The binder covered a face of a Bacteroides glycosyltransferase family 2 protein, or perhaps one domain of it, made up of exposed strands, an adjoining helix and loops that included the N-terminus. Nothing was measured in the lab: the structures were predicted, and each effect was judged by computation.

Target: MNVPKLSVIIPFYNASQFLRRSLDSVMKQTFKDIEVILVNDGSTDNSQDIAAEYLDSSLFVMLINVKRGGGE

Starting antibody Fv: VH: EVQLLESGGGLVQPGGSLRLSCAVSGITFSTSYINWVRQAPGKGLEWIGIILSRYRIQYATWAKGRFTISRDNSKNTVYLQMNSLRAEDTAVYYCARIDVRRGPGNYFDLWGQGTLVTVSS VL: DIQMTQSPSSVSASVGDRVTITCQSSPSIDNNGVSWYQQKPGKAPKLLIYEASKLQSGVPSRFSGSGSGTDFTLTISSLQPEDFATYYCGGIDNLSLVSTFGGGTKVEIK

Numbering runs sequentially along each chain. Binder residues are marked VH or VL, and the residues they touch belong to the target. Each design was built on the incumbent, the best so far.

## Design 1

The first swaps were VH Ser30Lys, Arg56Phe and Val100Trp. In CDR-H1, the serine had hydrogen-bonded to target Asp56 and touched Leu55. The CDR-H2 arginine had paired with Glu35 and touched Ile37, while the CDR-H3 valine lay against Met62, its backbone bonding to Gln48.

Per the model, these swaps probably impaired recognition. No reliable pose emerged, but phenylalanine cannot form a salt bridge, and tryptophan may have been too bulky.

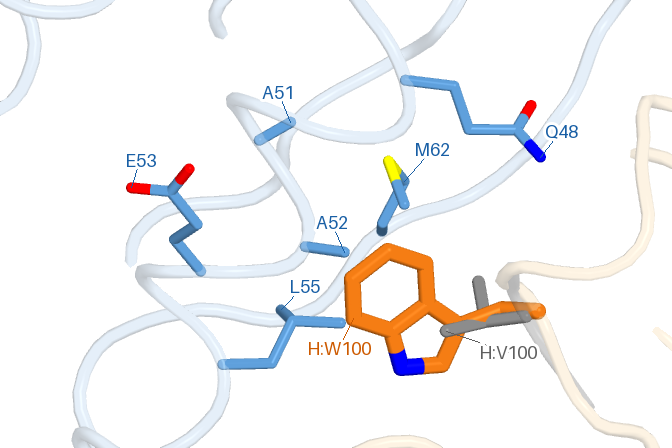
VH Val100Trp is laid onto the earlier pose near target Gln48 and Met62, with the old side chain gray, the new orange and the target blue. The close-ups each come from a single predicted structure, whose polar contacts are dashed; the discussion ignores those that don't recur across predictions.

## Design 2

VH Ser53Asn and Pro104His came with VL Gly33Ser. The serine had only grazed target Glu35 and Val61, the proline had brushed Ile64, and the glycine had no lasting contact.

With these adopted, the target was predicted to be held more tightly, and this became the incumbent. VH Asn53 hydrogen-bonded to the backbone of target Ser58 and Phe60 and rested on Val61. VH His104 made only glancing contacts and VL Ser33 no steady ones, while VH Tyr55 shifted from target Glu35 to Ser58. An amide suits exposed backbone, making asparagine the likeliest contributor, though it was not tested alone.

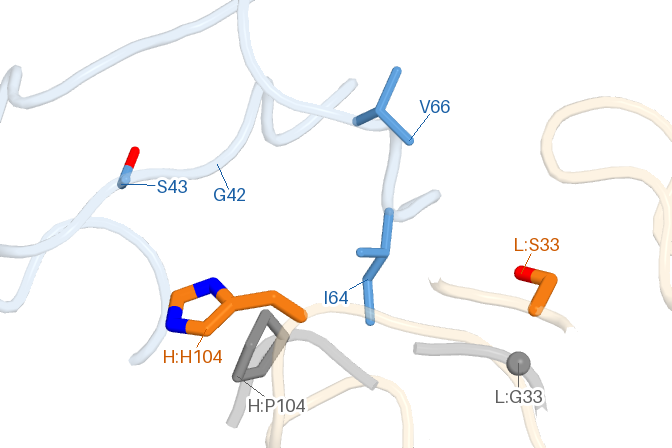
VH Pro104His and VL Gly33Ser are shown with target Gly42, Ser43, Ile64 and Val66.

## Design 3

VH Tyr33His, Leu52Met and Asn53Gly were combined with VL Leu97Ile. The tyrosine had lain against target Met62 and bonded to its backbone. The VH and VL leucines had covered Val61 and Leu63 respectively, and the asparagine had held the Ser58 and Phe60 backbone.

Carrying these, the binder was greatly impaired in predicted binding. Its placement was uncertain, but glycine has no amide to offer, and histidine may have fallen short of the strand.

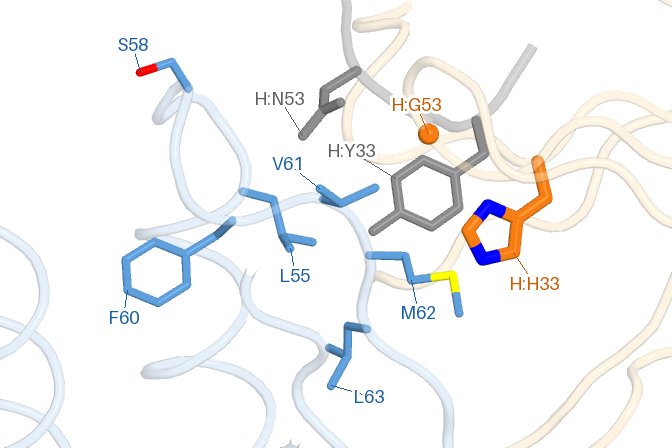
VH Tyr33His and Asn53Gly appear beside target Ser58, Phe60, Val61 and Met62.

## Design 4

VH Tyr33His was next joined by Arg102Asn and Gly105Leu. The tyrosine had gripped target Met62, whereas the arginine and glycine had only skimmed Gln48 and Ile64.

The model suggested much poorer recognition and settled on no pose. Losing the tyrosine's reach was again plausible, as was crowding CDR-H3 with leucine.

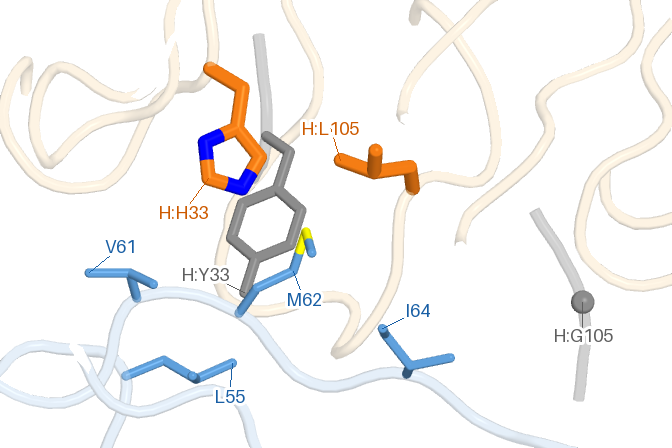
VH Tyr33His and Gly105Leu are drawn with target Met62 and Ile64.

## Design 5

The swaps were VH Tyr33Ser, Asn53Ala, Arg54Ser and His104Arg. The tyrosine and asparagine had bonded to target backbone, the arginine had grazed Ser58, and the histidine had brushed Gly42, Ser43 and Ile64.

Had these been adopted, the predicted hold would have been far weaker. No dependable pose resulted. Serine was probably too short to replace tyrosine, and alanine's side chain cannot hydrogen-bond.

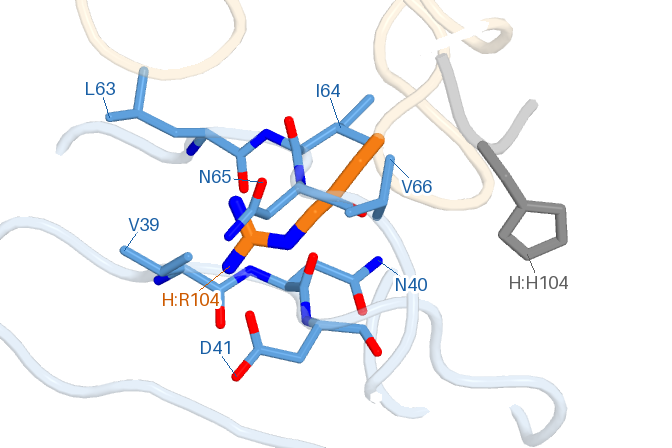
VH His104Arg is laid onto the earlier pose near target Asp41, Ile64 and Asn65.

## Design 6

VH Ser30Thr, Asn53Trp and Gly105Arg accompanied VL Leu95His. The serine had bonded to target Asp56 and the asparagine to the Ser58 and Phe60 backbone. The glycine lay near Ile64, and the leucine against Asn65.

So changed, the binder fell far below the incumbent in modelled binding and could not be placed reliably. Threonine kept a hydroxyl, so the bulky tryptophan and arginine were the more obvious suspects.

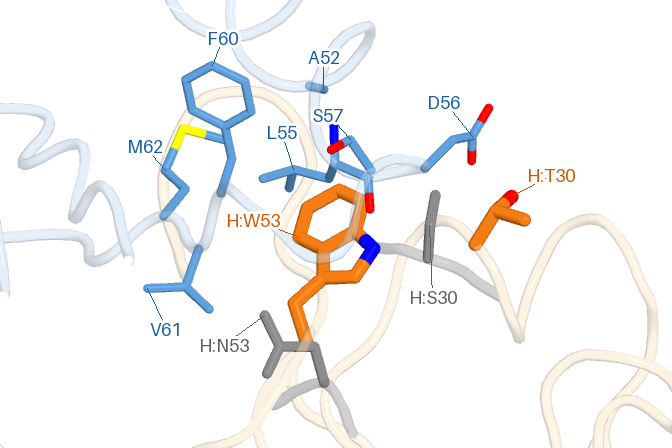
VH Asn53Trp and Ser30Thr are laid onto the earlier pose by target Leu55, Asp56, Phe60 and Val61.

## Design 7

VH Ser30Asp, Leu52Phe and Asn53Phe replaced a serine bonded to target Asp56 and two residues lying on Val61, the asparagine also bonding to nearby backbone.

According to the model, recognition probably suffered severely. The pose was unresolved, but the new aspartate may have repelled target Asp56, and adjacent rings would have added bulk while removing the amide.

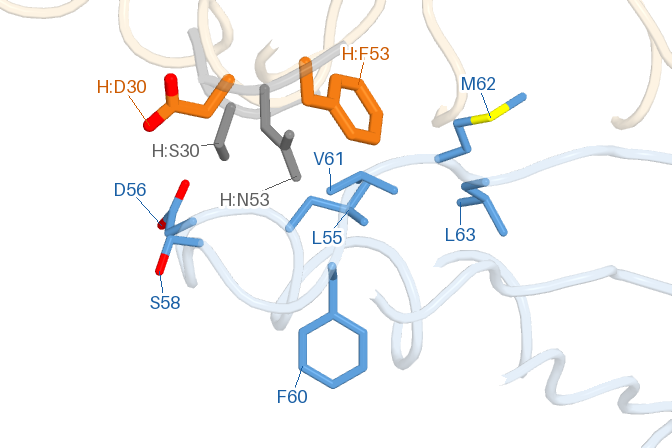
VH Asn53Phe and Ser30Asp are shown near target Asp56, Ser58, Phe60 and Val61.

## Design 8

This design carried VH Tyr33Asn, Tyr55Phe, Arg101Gly and Gly105Ser. The first tyrosine had held target Met62, and the second Pro4 and Ser58. The arginine had touched Ala52 and bonded through its backbone to Gln48, and the glycine had grazed Ile64.

With these in place, the target was expected to be held far more weakly. No convincing pose appeared. Shortening VH Tyr33 or loosening CDR-H3 with a new glycine could each have contributed.

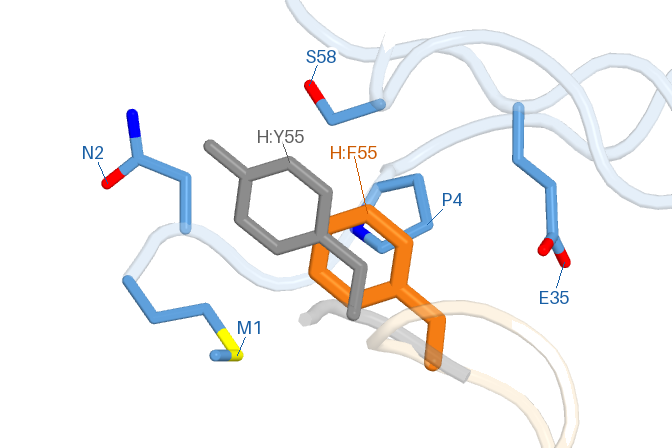
VH Tyr55Phe is drawn with target Met1, Asn2, Pro4 and Ser58.

## Design 9

VH Leu52Tyr, Tyr55Met and Gly103Asp altered a leucine on target Val61, a tyrosine on Pro4 and Ser58, and a glycine whose backbone bonded to Gln48.

Carrying them, the binder was much impaired in computed binding, with no trustworthy pose. Tyrosine may have crowded target Val61, methionine lacked a ring to lay on Pro4, and aspartate brought negative charge toward an acidic helix.

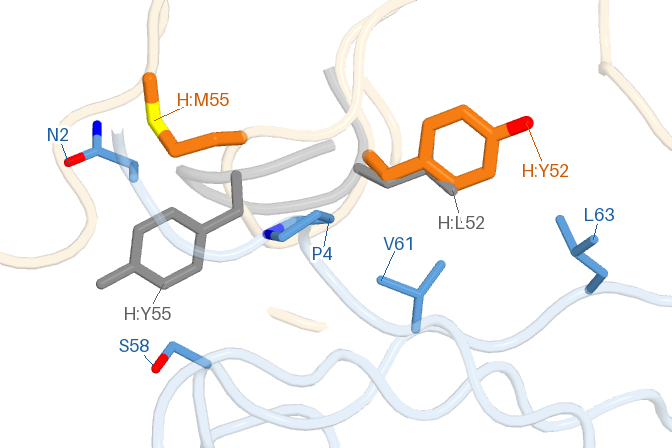
VH Tyr55Met and Leu52Tyr appear with target Pro4, Ser58 and Val61.

## Design 10

VH Arg101His, His104Leu and Gly105Tyr all lay in CDR-H3. The arginine had engaged target Gln48 and Ala52, while the histidine and glycine had sat loosely by Ile64.

Per the model, recognition probably worsened sharply. Without a credible pose the cause stayed open, though a large ring replacing glycine could have distorted the loop.

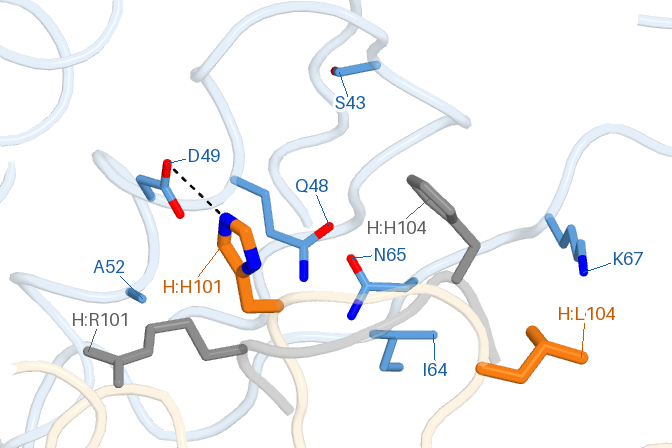
VH Arg101His and His104Leu are shown with target Gln48, Asp49, Ala52 and Ile64.

## Design 11

In CDR-H2, the swaps were VH Asn53Thr, Tyr55Phe and Arg56Pro. The asparagine had bonded to target backbone, the tyrosine had covered Pro4 and Ser58, and the arginine had paired with Glu35 and touched Val61.

Adopting these was predicted to loosen the hold greatly, and no firm pose was found. Proline removed the charge and may have bent the loop, while threonine probably lacked the amide's reach.

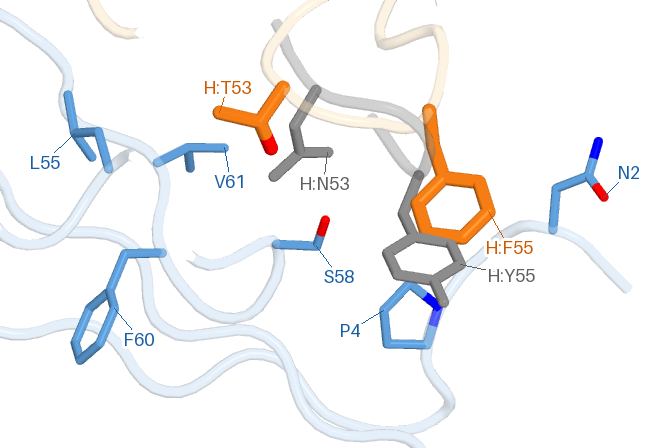
VH Asn53Thr and Tyr55Phe are laid onto the earlier pose near target Pro4, Ser58 and Phe60.

## Design 12

VH Arg101His and Arg102Lys came with VL Leu95Met. The first arginine had engaged target Gln48 and Ala52, the second had only brushed Gln48, and the leucine had rested on Asn65.

Carrying these, the binder improved in predicted binding and became the incumbent. VH His101 kept the old contacts and added a hydrogen bond to target Asp49, while VH Lys102 stayed peripheral. VL Met95 spread over target Val39, Leu63 and Asn65, and VL Asn94 gained a bond to Asn65. Either site could have helped, and the histidine now looked an unlikely sole culprit in design 10.

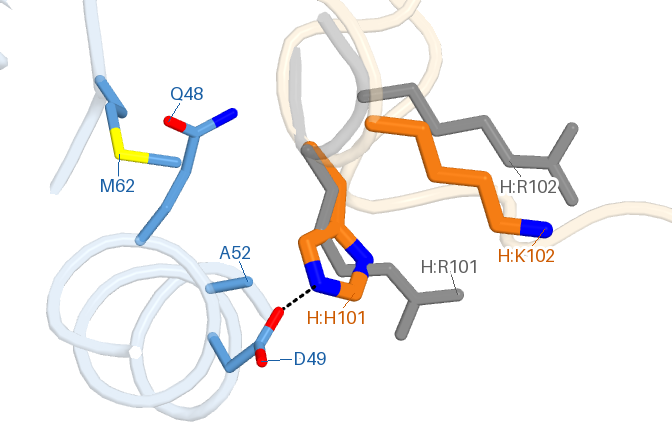
VH Arg101His and Arg102Lys are drawn beside target Gln48, Asp49 and Ala52.

## Design 13

VH Tyr55Phe, His101Arg and Gly103Ser were combined with VL Met95Leu. The tyrosine had touched target Asn2, Pro4 and Ser58, and the histidine Gln48, Asp49 and Ala52. The glycine's backbone had bonded to Gln48, and the methionine had covered Val39, Leu63 and Asn65.

The model indicated that recognition was probably enhanced, making this the incumbent. VH Phe55 extended onto target Met1 and Val3, VH Arg101 formed a salt bridge with Asp49, and VH Ser103 kept the backbone bond. VL Leu95 made only light contact, but VL Asp30 reached target Val66, and VH Thr31 took over Leu55 from VH Ser30.

A less polar ring may have suited the largely nonpolar N-terminus, although it had not rescued designs 8 or 11. The charge pairing may also have helped.

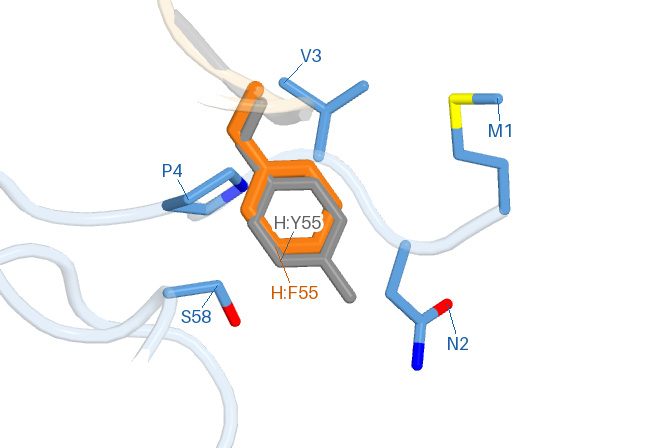
VH Tyr55Phe is shown against target Met1, Asn2, Val3, Pro4 and Ser58.

## Design 14

VH Asn53Glu and Arg54Lys accompanied VL Asn94Lys. The VH asparagine had bonded to the target's Ser58 and Phe60 backbone, the arginine had grazed Ser58, and the VL asparagine had bonded to Asn65.

With these adopted, the modelled hold was far weaker. VL Lys94 kept its bond, and VH Lys54 merely brushed target Asn2. VH Glu53 touched target Ser58 and Val61 but lost the backbone bonds, plausibly because a carboxylate cannot donate to carbonyls. VH Tyr33 also lost its packing on target Met62, and VH Phe55 slid from Asn2 and Ser58 toward Asp33.

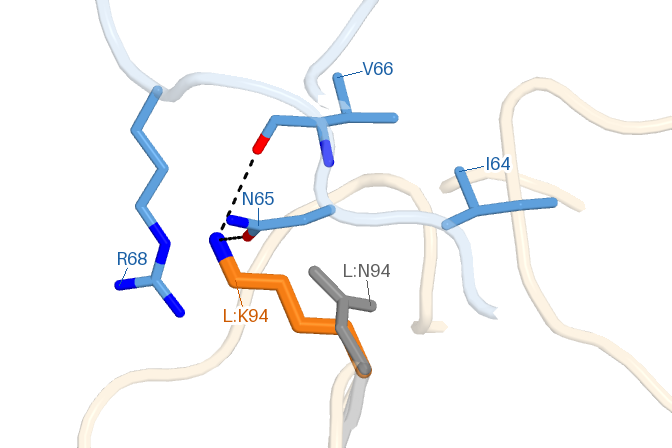
VL Asn94Lys appears with target Ile64, Asn65, Val66 and Arg68.

## Design 15

VH Phe55Tyr and Arg56Tyr came with VL Leu95Ile. The phenylalanine had covered the target's N-terminus and Ser58, the arginine had engaged Glu35 and Val61, and the leucine had skimmed Val39, Leu63 and Asn65.

Bearing these, the binder was heavily impaired in predicted binding. VH Tyr55 only grazed target Ser58, and VH Tyr56 kept Val61 without the salt bridge. VL Ile95 settled on target Leu63, while VH Thr31 left Leu55. Losing both the charge pair and the N-terminal contact probably outweighed the new packing.

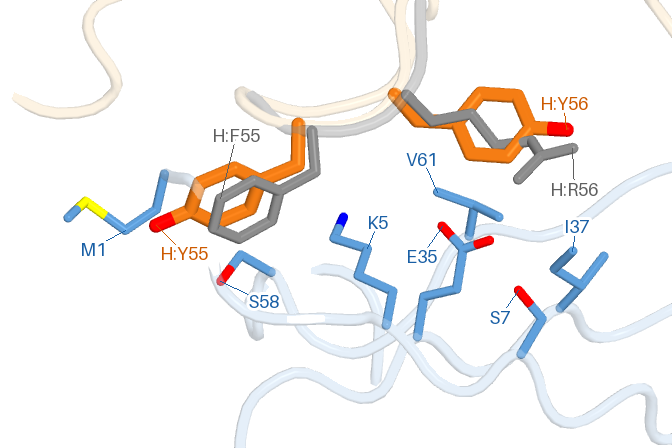
VH Phe55Tyr and Arg56Tyr are drawn with target Met1, Glu35, Ser58 and Val61.

## Design 16

VH Phe55Tyr and Gly105Phe were paired with VL Leu97Ile. The phenylalanine had spanned the target's N-terminus and Ser58, the glycine had brushed Ile64, and the leucine had rested on Leu63.

Per the model, recognition was probably much impaired. VH Tyr55 retained only target Ser58, and VL Ile97 made slight contact. VH Phe105 lay across target Met62, Leu63 and Ile64, but VH Val100 lost Ile64, and the backbone bond to Gln48 passed from VH Arg101 to Lys102. The new ring may have displaced its own loop. Tyrosine had reached the N-terminus in earlier incumbents, so its hydroxyl alone hardly explained the retreat.

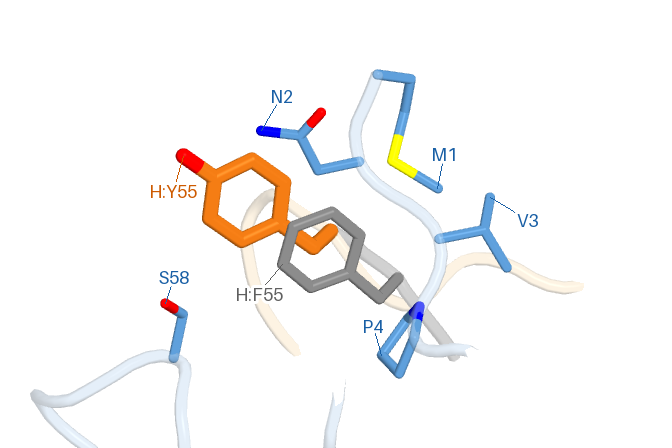
VH Phe55Tyr is shown with target Met1, Asn2, Val3, Pro4 and Ser58.

## The best design and the target's preferences

Design 13 finished best, with a confidently modelled interface and far better predicted binding than the start. It retained VH Ser53Asn, Tyr55Phe, Arg102Lys, Gly103Ser and Pro104His, plus VL Gly33Ser.

Its sequence: VH: EVQLLESGGGLVQPGGSLRLSCAVSGITFSTSYINWVRQAPGKGLEWIGIILNRFRIQYATWAKGRFTISRDNSKNTVYLQMNSLRAEDTAVYYCARIDVRKSHGNYFDLWGQGTLVTVSS VL: DIQMTQSPSSVSASVGDRVTITCQSSPSIDNNSVSWYQQKPGKAPKLLIYEASKLQSGVPSRFSGSGSGTDFTLTISSLQPEDFATYYCGGIDNLSLVSTFGGGTKVEIK

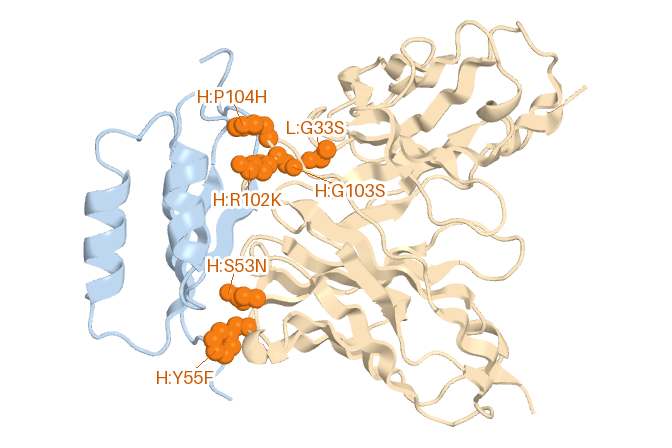
The final complex shows the target in pale blue, the binder in pale orange and side chains differing from the start as orange spheres.

Since swaps always came in groups, individual preferences remain inferences. The predictions favored polar side chains that reached exposed target backbone: VH Asn53 to Ser58 and Phe60, VH Tyr33 to Met62, and VH Asn106 to Ile64. Between these bonds, they favored aliphatic packing, with VH Leu52 on target Val61, VH Val100 on Met62 and Ile64, and VL Leu97 on Leu63.

At the edges, they favored VH Phe55 on the target's N-terminus, VH Arg56 opposite Glu35, the small hydroxyl of VH Ser30 at Asp56, and arginine or histidine at VH 101 facing Asp49. CDR-H3 backbone held target Gln48, and VL Asn94 bonded to Asn65.

They disfavored designs that shortened VH Tyr33, replaced VH Asn53 or Gly105, removed the charge of VH Arg56, put rings at VH 52 or 100, or brought acidic side chains toward this already acidic face.